# Fitting a nanobody to a Pseudomonas DUF7661 protein

A tryptophan, set in a helix among acidic neighbors, was the most distinctive residue of the site in this design run. The target was a DUF7661 domain-containing protein from Pseudomonas, and the binder was a nanobody (VHH) of 124 residues.

Target sequence, possibly one domain of the protein: MMIYDVFGKLLGVRKAGEHWQVFRVDTGEGKHSRMHEVVIPDFVTEGEIAAWLDDIYHESARGPHREVKRLQ

Starting nanobody: QVQLQESGGGLVQPGSSLRLSCAASGFSFEYRYMHWVRQAPGKGPEWVSSIGAKGRFINYATSVKGRFSISRDNPSKTLYLQMNSLRPEDSAVYYCARDKGHSGSTDLEYLEYRGQGTQVTVSS

This is the structural model for those sequences.
């Protein structure tokens, strides 16, 4: 599962078949929960996911969290 | 209060072009994915196109791809739909819609459209 730092929050992304699945990742415990409300379009490539997450969460940009970064 | 006001519709012949506009106010337009939705008489609403907050990640319904072009101007808080090579089956009321925070979804449950819409009628 890919992990992204989205303006200070950790989101997980994996491909399930032809579709992307997004998860909230808890810091401290490494647990994750499905975020059904966040739908990454199928045409978005793995390399574009960070830019896509930046676009939808950019309102949350602050201080040292100025961009979305892939962590793994 | 969120307001969306569509304009630019009309009665045209097949093969014609129209440019729709949507004036937005009451929210941070520049941070929201925006969409076009249409509804023909006797049919349910149909998603048409979407565009990301920074003008990236543009997507189209198969029925309009190659003929329609979505764009936005964030300084003027305006969304556009350029419709070329219009067909009778494009006849509908067109609405602009704000994404509820689930960007890129084609599912109408995740879209909010509150304007009166603009009528497009394509007829010989």
């Amino acid at each position: 599962m890919m992990i992204y730092d989205v303006f200070g929050k950790l989101l997980g992304v994996r491909k399930a078949g032809e579709h992307w699945q997004v998860f909230r990742v808890d810091t401290g415990e490494g647990k994750h929960s499905r975020m059904h409300e966040v739908v990454i379009p199928d045409f978005v490539t793995e390399g574009e996911i960070a830019a896509w997450l930046d676009d939808i969460y950019h309102e949350s940009a602050r201080g040292p969290h100025r961009e979305v970064k892939r962590l793994q | 209060q969120v307001q969306l006001q569509e304009s630019g519709g009309g009665l045209v012949q097949p093969g014609s072009s129209l440019r729709l506009s949507c004036a937005a106010s009451g929210f941070s337009f520049e941070y929201r994915y925006m969409h076009w939705v249409r509804q023909a008489p006797g049919k349910g609403p149909e998603w048409v196109s979407s565009i990301g907050a920074k003008g990236r990640f543009i997507n189209y319904a198969t029925s309009v791809k190659g003929r329609f072009s979505i764009s936005r101007d964030n300084p003027s808080k305006t969304l556009y739909l350029q419709m070329n090579s219009l067909r009778p089956e494009d006849s509908a009321v067109y609405y602009c819609a704000r994404d509820k925070g689930h960007s890129g979804s084609t599912d109408l449950e995740y879209l909010e459209y509150r304007g009166q819409g603009t009528q497009v009628t394509v007829s010989s």

That tryptophan, target W52, shared the helical part of the site with residues including D55, I56, Y57, H58 and E59. Target loops supplied E37, V38, V39, P41, F43 and V44, and a strand supplied K9. Numbering runs sequentially along each chain, without an antibody scheme.

All structures and effects on binding here are a prediction model's estimates, presumably sensible but never measured. Each trial was compared with the parent sequence, meaning the best design up to that point.

## 1. H102K

H102K, in the binder's CDR3, left predicted binding about the same. Neither version could be placed reliably on the target, so there were no contacts to interpret. The starting design remained the parent sequence.

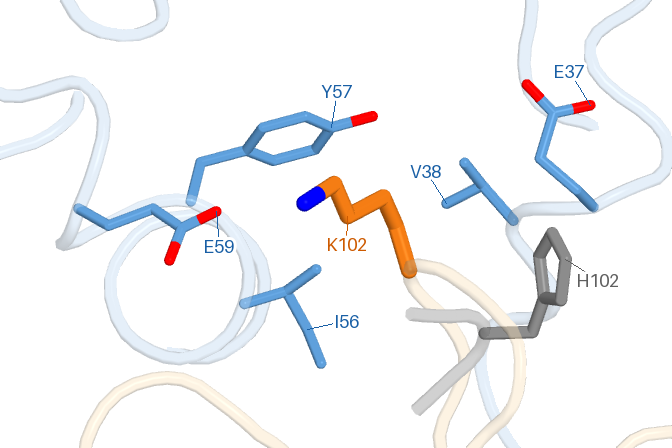
H102K is shown with the old side chain in gray, the new one in orange, and target E37, V38, I56, Y57 and E59 in blue. These views use one predicted model apiece and draw its polar contacts as dashes; the text goes by what most predictions agree on, which may be fewer bonds.

## 2. G52S

With G52S in CDR2, predicted binding was stronger. The nanobody now took up a well-defined position, in which the new serine formed a hydrogen bond to target D55. Glycine has no side chain to offer a carboxylate, whereas serine supplies a hydroxyl with little bulk, and this plausibly helped anchor CDR2 to the helix. G52S was carried forward.

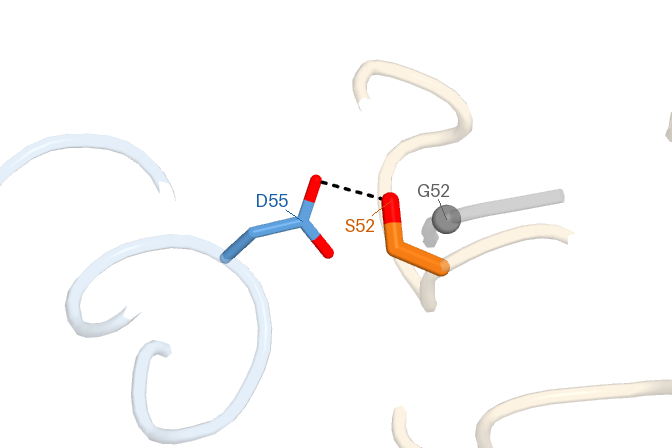
G52S is shown beside target D55.

## 3. S52N

Computed binding went down with S52N. The parent's serine had been hydrogen-bonded to target D55, but with asparagine the complex had no dependable arrangement. Asparagine can also donate hydrogen bonds, so its greater size or different geometry may have been the difficulty. Serine was retained.

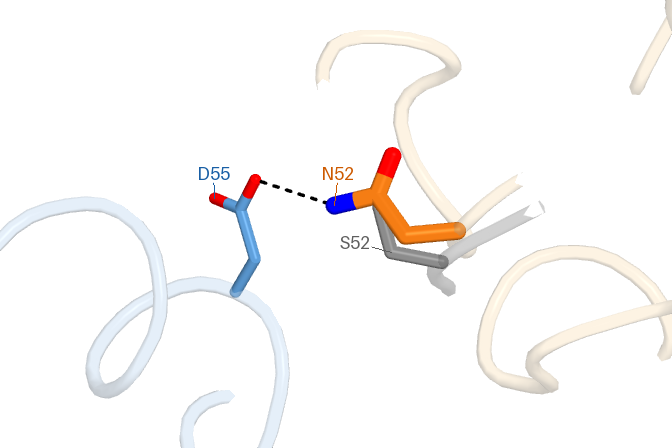
S52N is shown beside target D55.

## 4. F57S+G101L

The predicted effect of F57S+G101L was strongly negative, and the binder's placement became uncertain. In the parent sequence, F57 of CDR2 had rested against target F43, V44, E48, A51, W52 and D55, while G101 of CDR3 only grazed target E37. A small polar serine would cover little of that broad, largely hydrophobic patch. Loss of the ring was therefore a likely cause, though the trial did not separate the substitutions, and neither was kept.

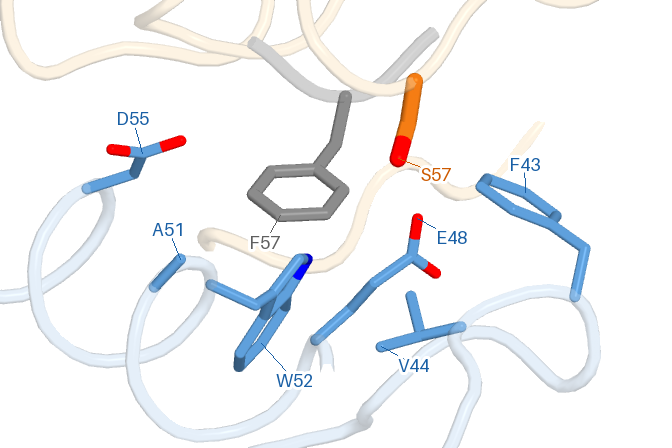
F57S is shown with target F43, V44, E48, A51, W52 and D55.

## 5. G104L

G104L, in CDR3, was heavily disfavored by the calculation. The glycine had lightly brushed target V39, P41 and W52, and leucine left no trustworthy model of the complex. Hydrophobic neighbors might seem to invite a leucine, but light contact does not imply spare room. The loop may have needed glycine's small size or backbone freedom here, and the parent sequence kept it.

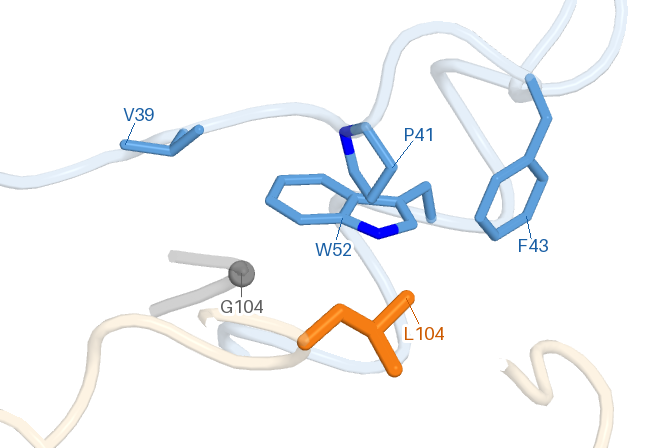
G104L is shown with target V39, P41, F43 and W52.

## 6. Y33F+S103L+G104Q

Predicted binding was far weaker with Y33F+S103L+G104Q, and the set was dropped. Binder Y33, in CDR1, had formed a hydrogen bond to target W52 while lying against W52 and I56. The backbone of binder S103 had been hydrogen-bonded to that of target E37 and V39, with binder G104 just touching the surface nearby.

The variant had no reliable placement. Phenylalanine lacks tyrosine's hydroxyl, and the other substitutions added bulk where the chains ran close together, so any of them could have contributed.

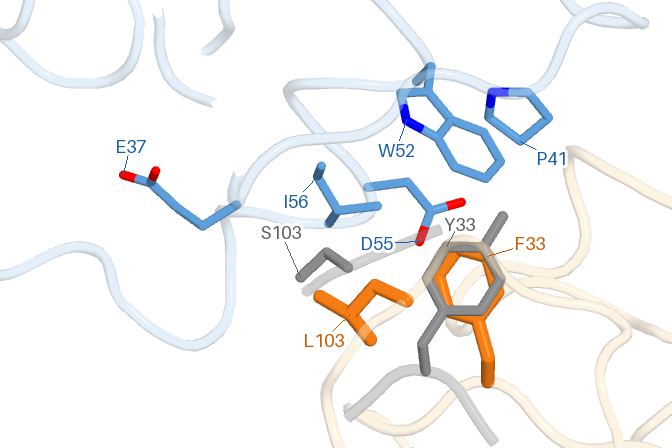
S103L and Y33F are shown with target E37, P41, W52, D55 and I56.

## 7. G101S

By the score, G101S was inferior to the parent sequence, and it was not kept. Serine grazed target E37 just as glycine had, and the differences lay elsewhere. Binder Y33 lost its hydrogen bond to target W52, binder S103 lost its backbone bond to target E37, and binder H102 shifted from target E37 to I56. The serine seemed to disturb its neighbors without adding a useful contact of its own.

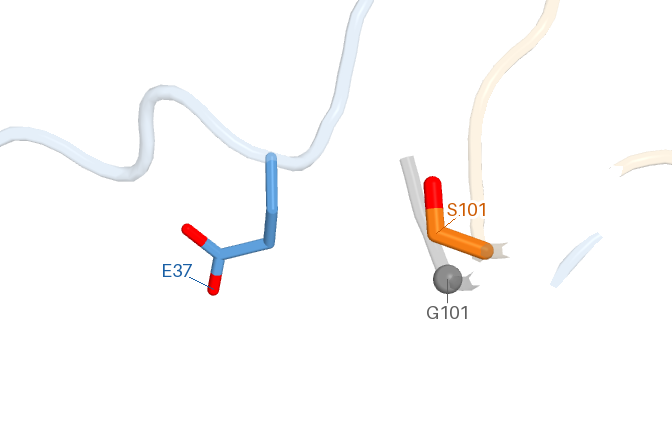
G101S is shown beside target E37.

## 8. Y31K+G55E

Y31K+G55E sent computed binding sharply down, leaving no credible position for the nanobody. Binder Y31, in CDR1, had lain against target H58 and E59, and binder G55, in CDR2, had skimmed target D55. Lysine gave up an aromatic surface, while glutamate brought negative charge near an aspartate and removed a flexible glycine. Either could have been responsible, and both were discarded.

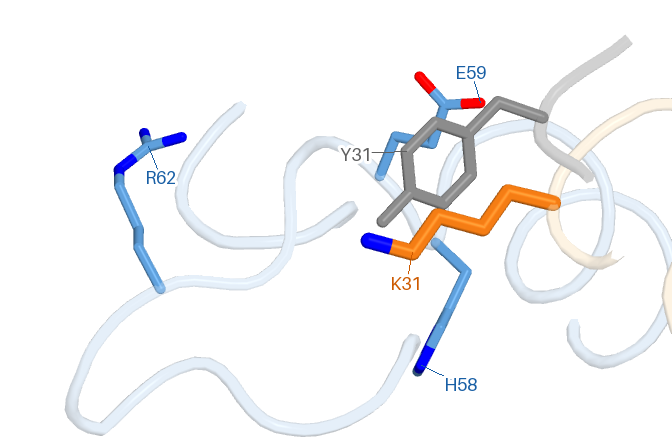
Y31K is shown with target H58, E59 and R62.

## 9. H102K

Tried again on the parent sequence containing G52S, H102K had an essentially neutral predicted effect. Histidine had leaned on target E37. Lysine instead lay along target I56 and Y57, hydrogen-bonded to the I56 backbone and formed a salt bridge with E59.

Meanwhile, binder S103 lost its backbone bonds to target E37 and V39, and binder G104 gained a backbone bond to V39. The gains and losses may have canceled, which is why a new salt bridge should be judged along with the rest of its loop. Histidine stayed.

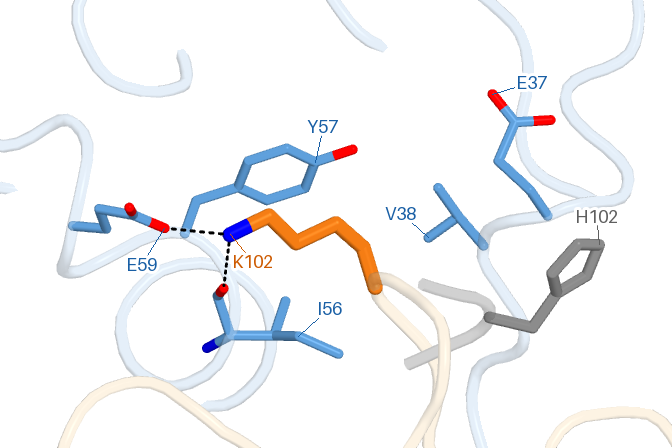
H102K is shown with the old binder laid onto the new pose, near target E37, V38, I56, Y57 and E59.

## 10. S52A+F57Y+G104Y

The calculation strongly disfavored S52A+F57Y+G104Y and could not settle on a complex. Alanine removed the hydroxyl suited to bonding with target D55. Tyrosine at binder position 57 added a polar group to the ring that had faced target F43, V44 and W52, and tyrosine at 104 introduced bulk where glycine had approached target V39 and P41. Each was a plausible liability, but none was isolated. The parent sequence was unchanged.

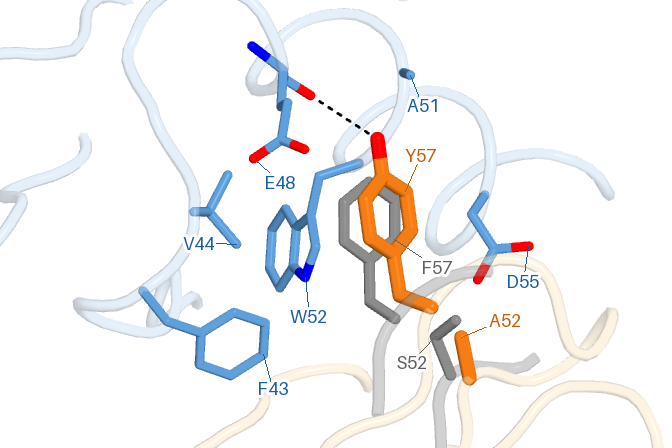
F57Y and S52A are shown with target F43, V44, E48, A51, W52 and D55.

## 11. S52I+F57I+I58V

S52I+F57I+I58V, all in CDR2, was far inferior by the score and was set aside. The variant could not be positioned with confidence, so only the old contacts offered clues. Isoleucine at binder position 52 could not reproduce serine's side-chain bond to target D55. At 57 it preserved hydrophobicity but not the flat ring that had spanned the patch around target W52. Binder I58 had made only glancing contact with target F43, though its substitution could not be ruled out as a cause.

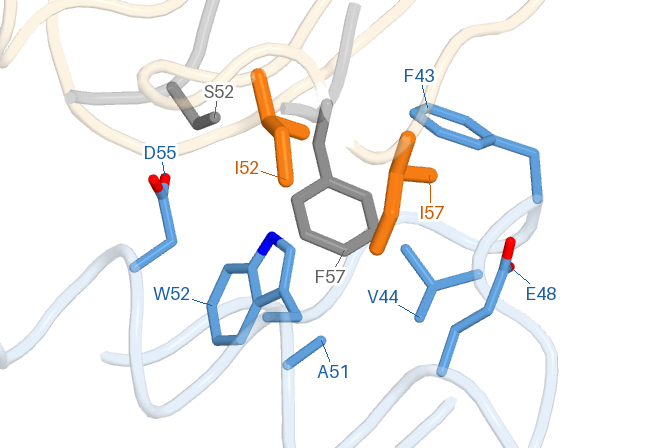
F57I and S52I are shown with target F43, V44, E48, A51, W52 and D55.

## 12. A53P+K54R

Computed binding went up with A53P+K54R in CDR2. Alanine had made a backbone hydrogen bond to target D55, whereas proline nestled against target I56. Arginine kept lysine's backbone bond to target D55 and its packing against D55 and H58, but not its salt bridge with target D54.

In CDR3, the backbone bond to target V39 passed from binder S103 to G104, S103 now lay against V39, and H102 left target E37. Proline may have stiffened CDR2 while adding nonpolar contact, but the credit belonged to the pair. Both entered the parent sequence.

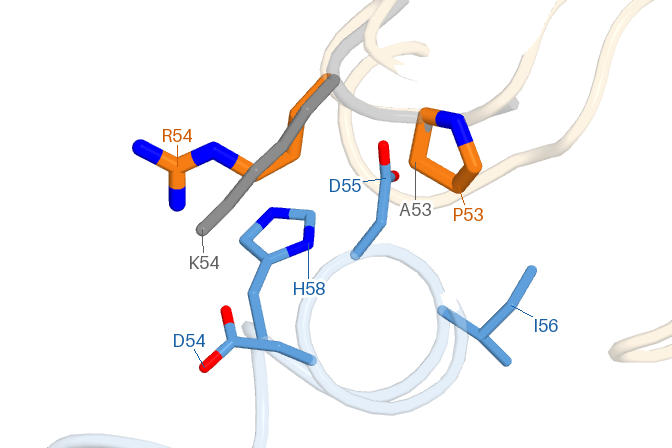
K54R and A53P are shown with target D54, D55, I56 and H58.

## 13. P53L

P53L made predicted binding much weaker. Leucine still touched target I56, as proline had, and also pressed against target D55, so the contacts alone did not explain the drop. Perhaps the loop lost a helpful backbone restraint, or the larger nonpolar group suited the aspartate poorly. Proline was retained.

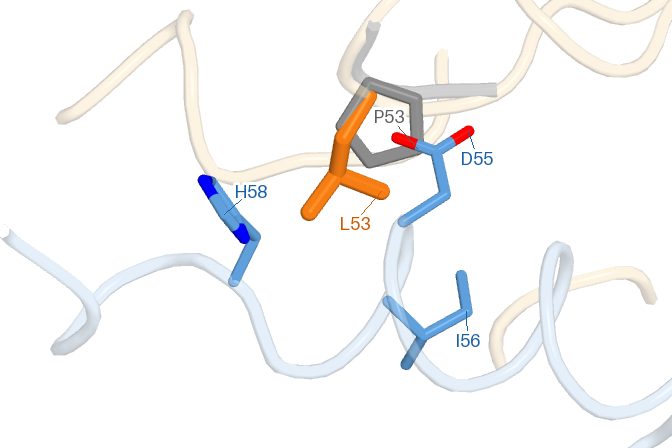
P53L is shown with target D55, I56 and H58.

## 14. G101Y

For G101Y, the predicted effect was positive. In this parent sequence the glycine had no persistent contact with the target, whereas tyrosine reached target E37 and lay against it. Binder Y110 also gained a hydrogen bond to the backbone of target H36 and packing against V39. Unlike the serine of trial 7, tyrosine may have been large enough to make a useful contact, although the parents differed. G101Y was carried forward.

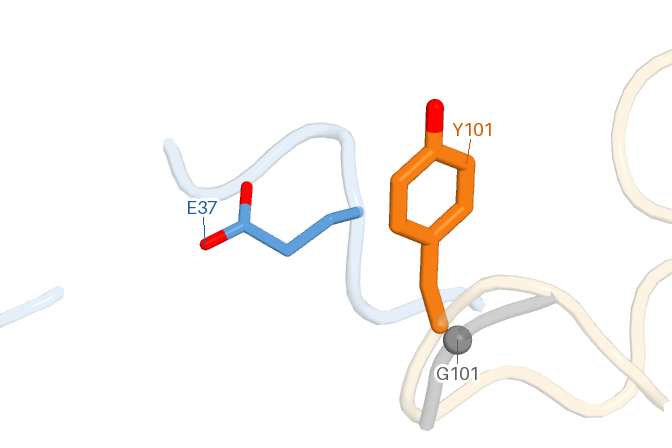
G101Y is shown beside target E37.

## 15. D99N+H102R+T106E

The CDR3 combination D99N+H102R+T106E was favored by the calculation. Binder H102 had by now come to rest on target I56 and Y57. Arginine kept that packing and added a salt bridge with target E59 and a backbone-to-backbone bond with V39, despite approaching the positive charge of target K9. Binder position 99 had no consistent target contact before or after, and E106 brushed target P41 and F43 where threonine had made no lasting contact.

Elsewhere, binder R54 and Y101 gained hydrogen bonds to target H58 and E59, respectively. Binder Y31 left target H58, binder Y101 left target E37, and binder Y110 lost its bond to target H36. Arginine offered the most visible explanation, but it was not tested alone. All three substitutions were kept.

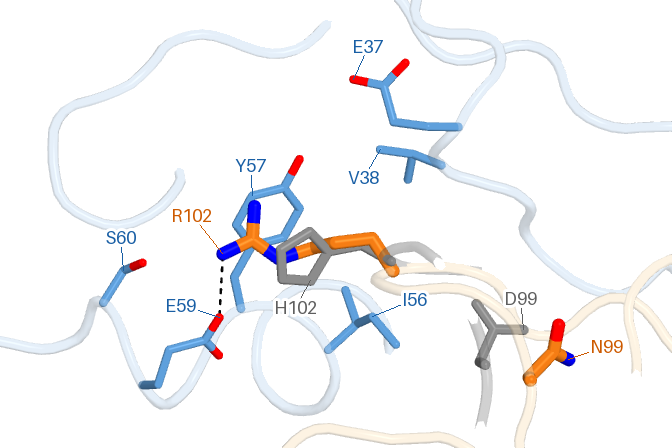
H102R and D99N are shown with target E37, V38, I56, Y57, E59 and S60.

## 16. Y101K+R102W

Computed binding hardly moved with Y101K+R102W. Lysine replaced tyrosine's hydrogen bond to target E59 with a salt bridge. Tryptophan kept the backbone bond to target V39 and spread over E37, V38, I56, Y57 and E59, giving up both arginine's salt bridge and its like-charge approach to target K9. Binder R56 also gained a salt bridge with target D54. The charge pairing with E59 had in effect moved to the neighboring binder position, which may explain the even result. The parent sequence was retained.

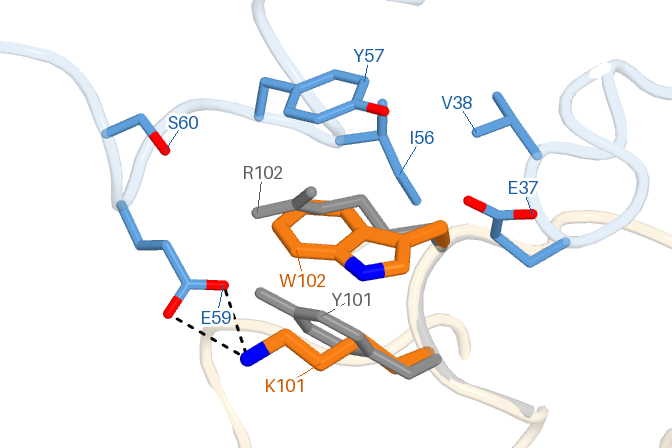
R102W and Y101K are shown with target E37, V38, I56, Y57, E59 and S60.

## The resulting design

The best design came from trial 15 and carried G52S+A53P+K54R+D99N+G101Y+H102R+T106E. Its predicted binding was far stronger than that of the starting nanobody, and its interface was modeled with confidence.

Final nanobody: QVQLQESGGGLVQPGSSLRLSCAASGFSFEYRYMHWVRQAPGKGPEWVSSISPRGRFINYATSVKGRFSISRDNPSKTLYLQMNSLRPEDSAVYYCARNKYRSGSEDLEYLEYRGQGTQVTVSS

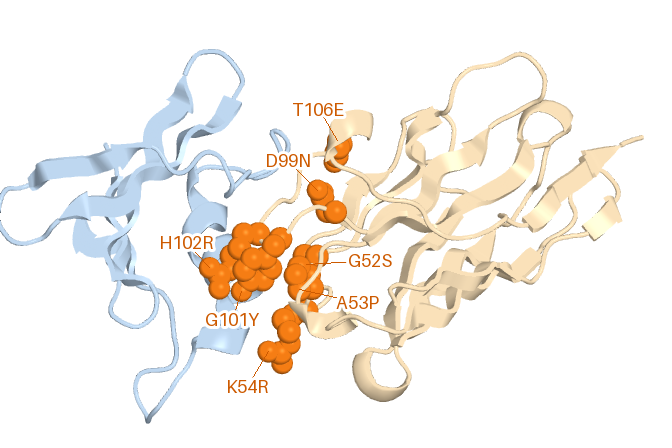
The whole final complex is shown with the target in pale blue, the binder in pale orange, and the side chains that differ from the start as orange spheres.

## What this target wants from a binder

The predictions favored a CDR2 fitted closely around target D55. A small hydrogen-bonding serine suited binder position 52, supported by backbone bonds from binder R54 and R56. Proline at 53, against target I56, was favored together with arginine at 54, against target H58. Aromatic side chains covered the adjoining surface: binder F57 on the patch around target F43 and W52, binder Y33 on target W52 and I56, and binder Y31 on target E59. These aromatics were changed only in combinations, so their individual importance remained an inference.

In CDR3, the predictions favored backbone pairing with target V39, glycine at binder position 104, and long or aromatic side chains at 101 and 102. A positive charge directed at target E59 was accommodated at either of those positions, although a salt bridge alone did not guarantee a gain.

The calculations argued against asparagine at binder position 52, leucine at 53, serine at 101 and bulk at 104, and against the tested combinations that altered binder Y31, Y33 or F57.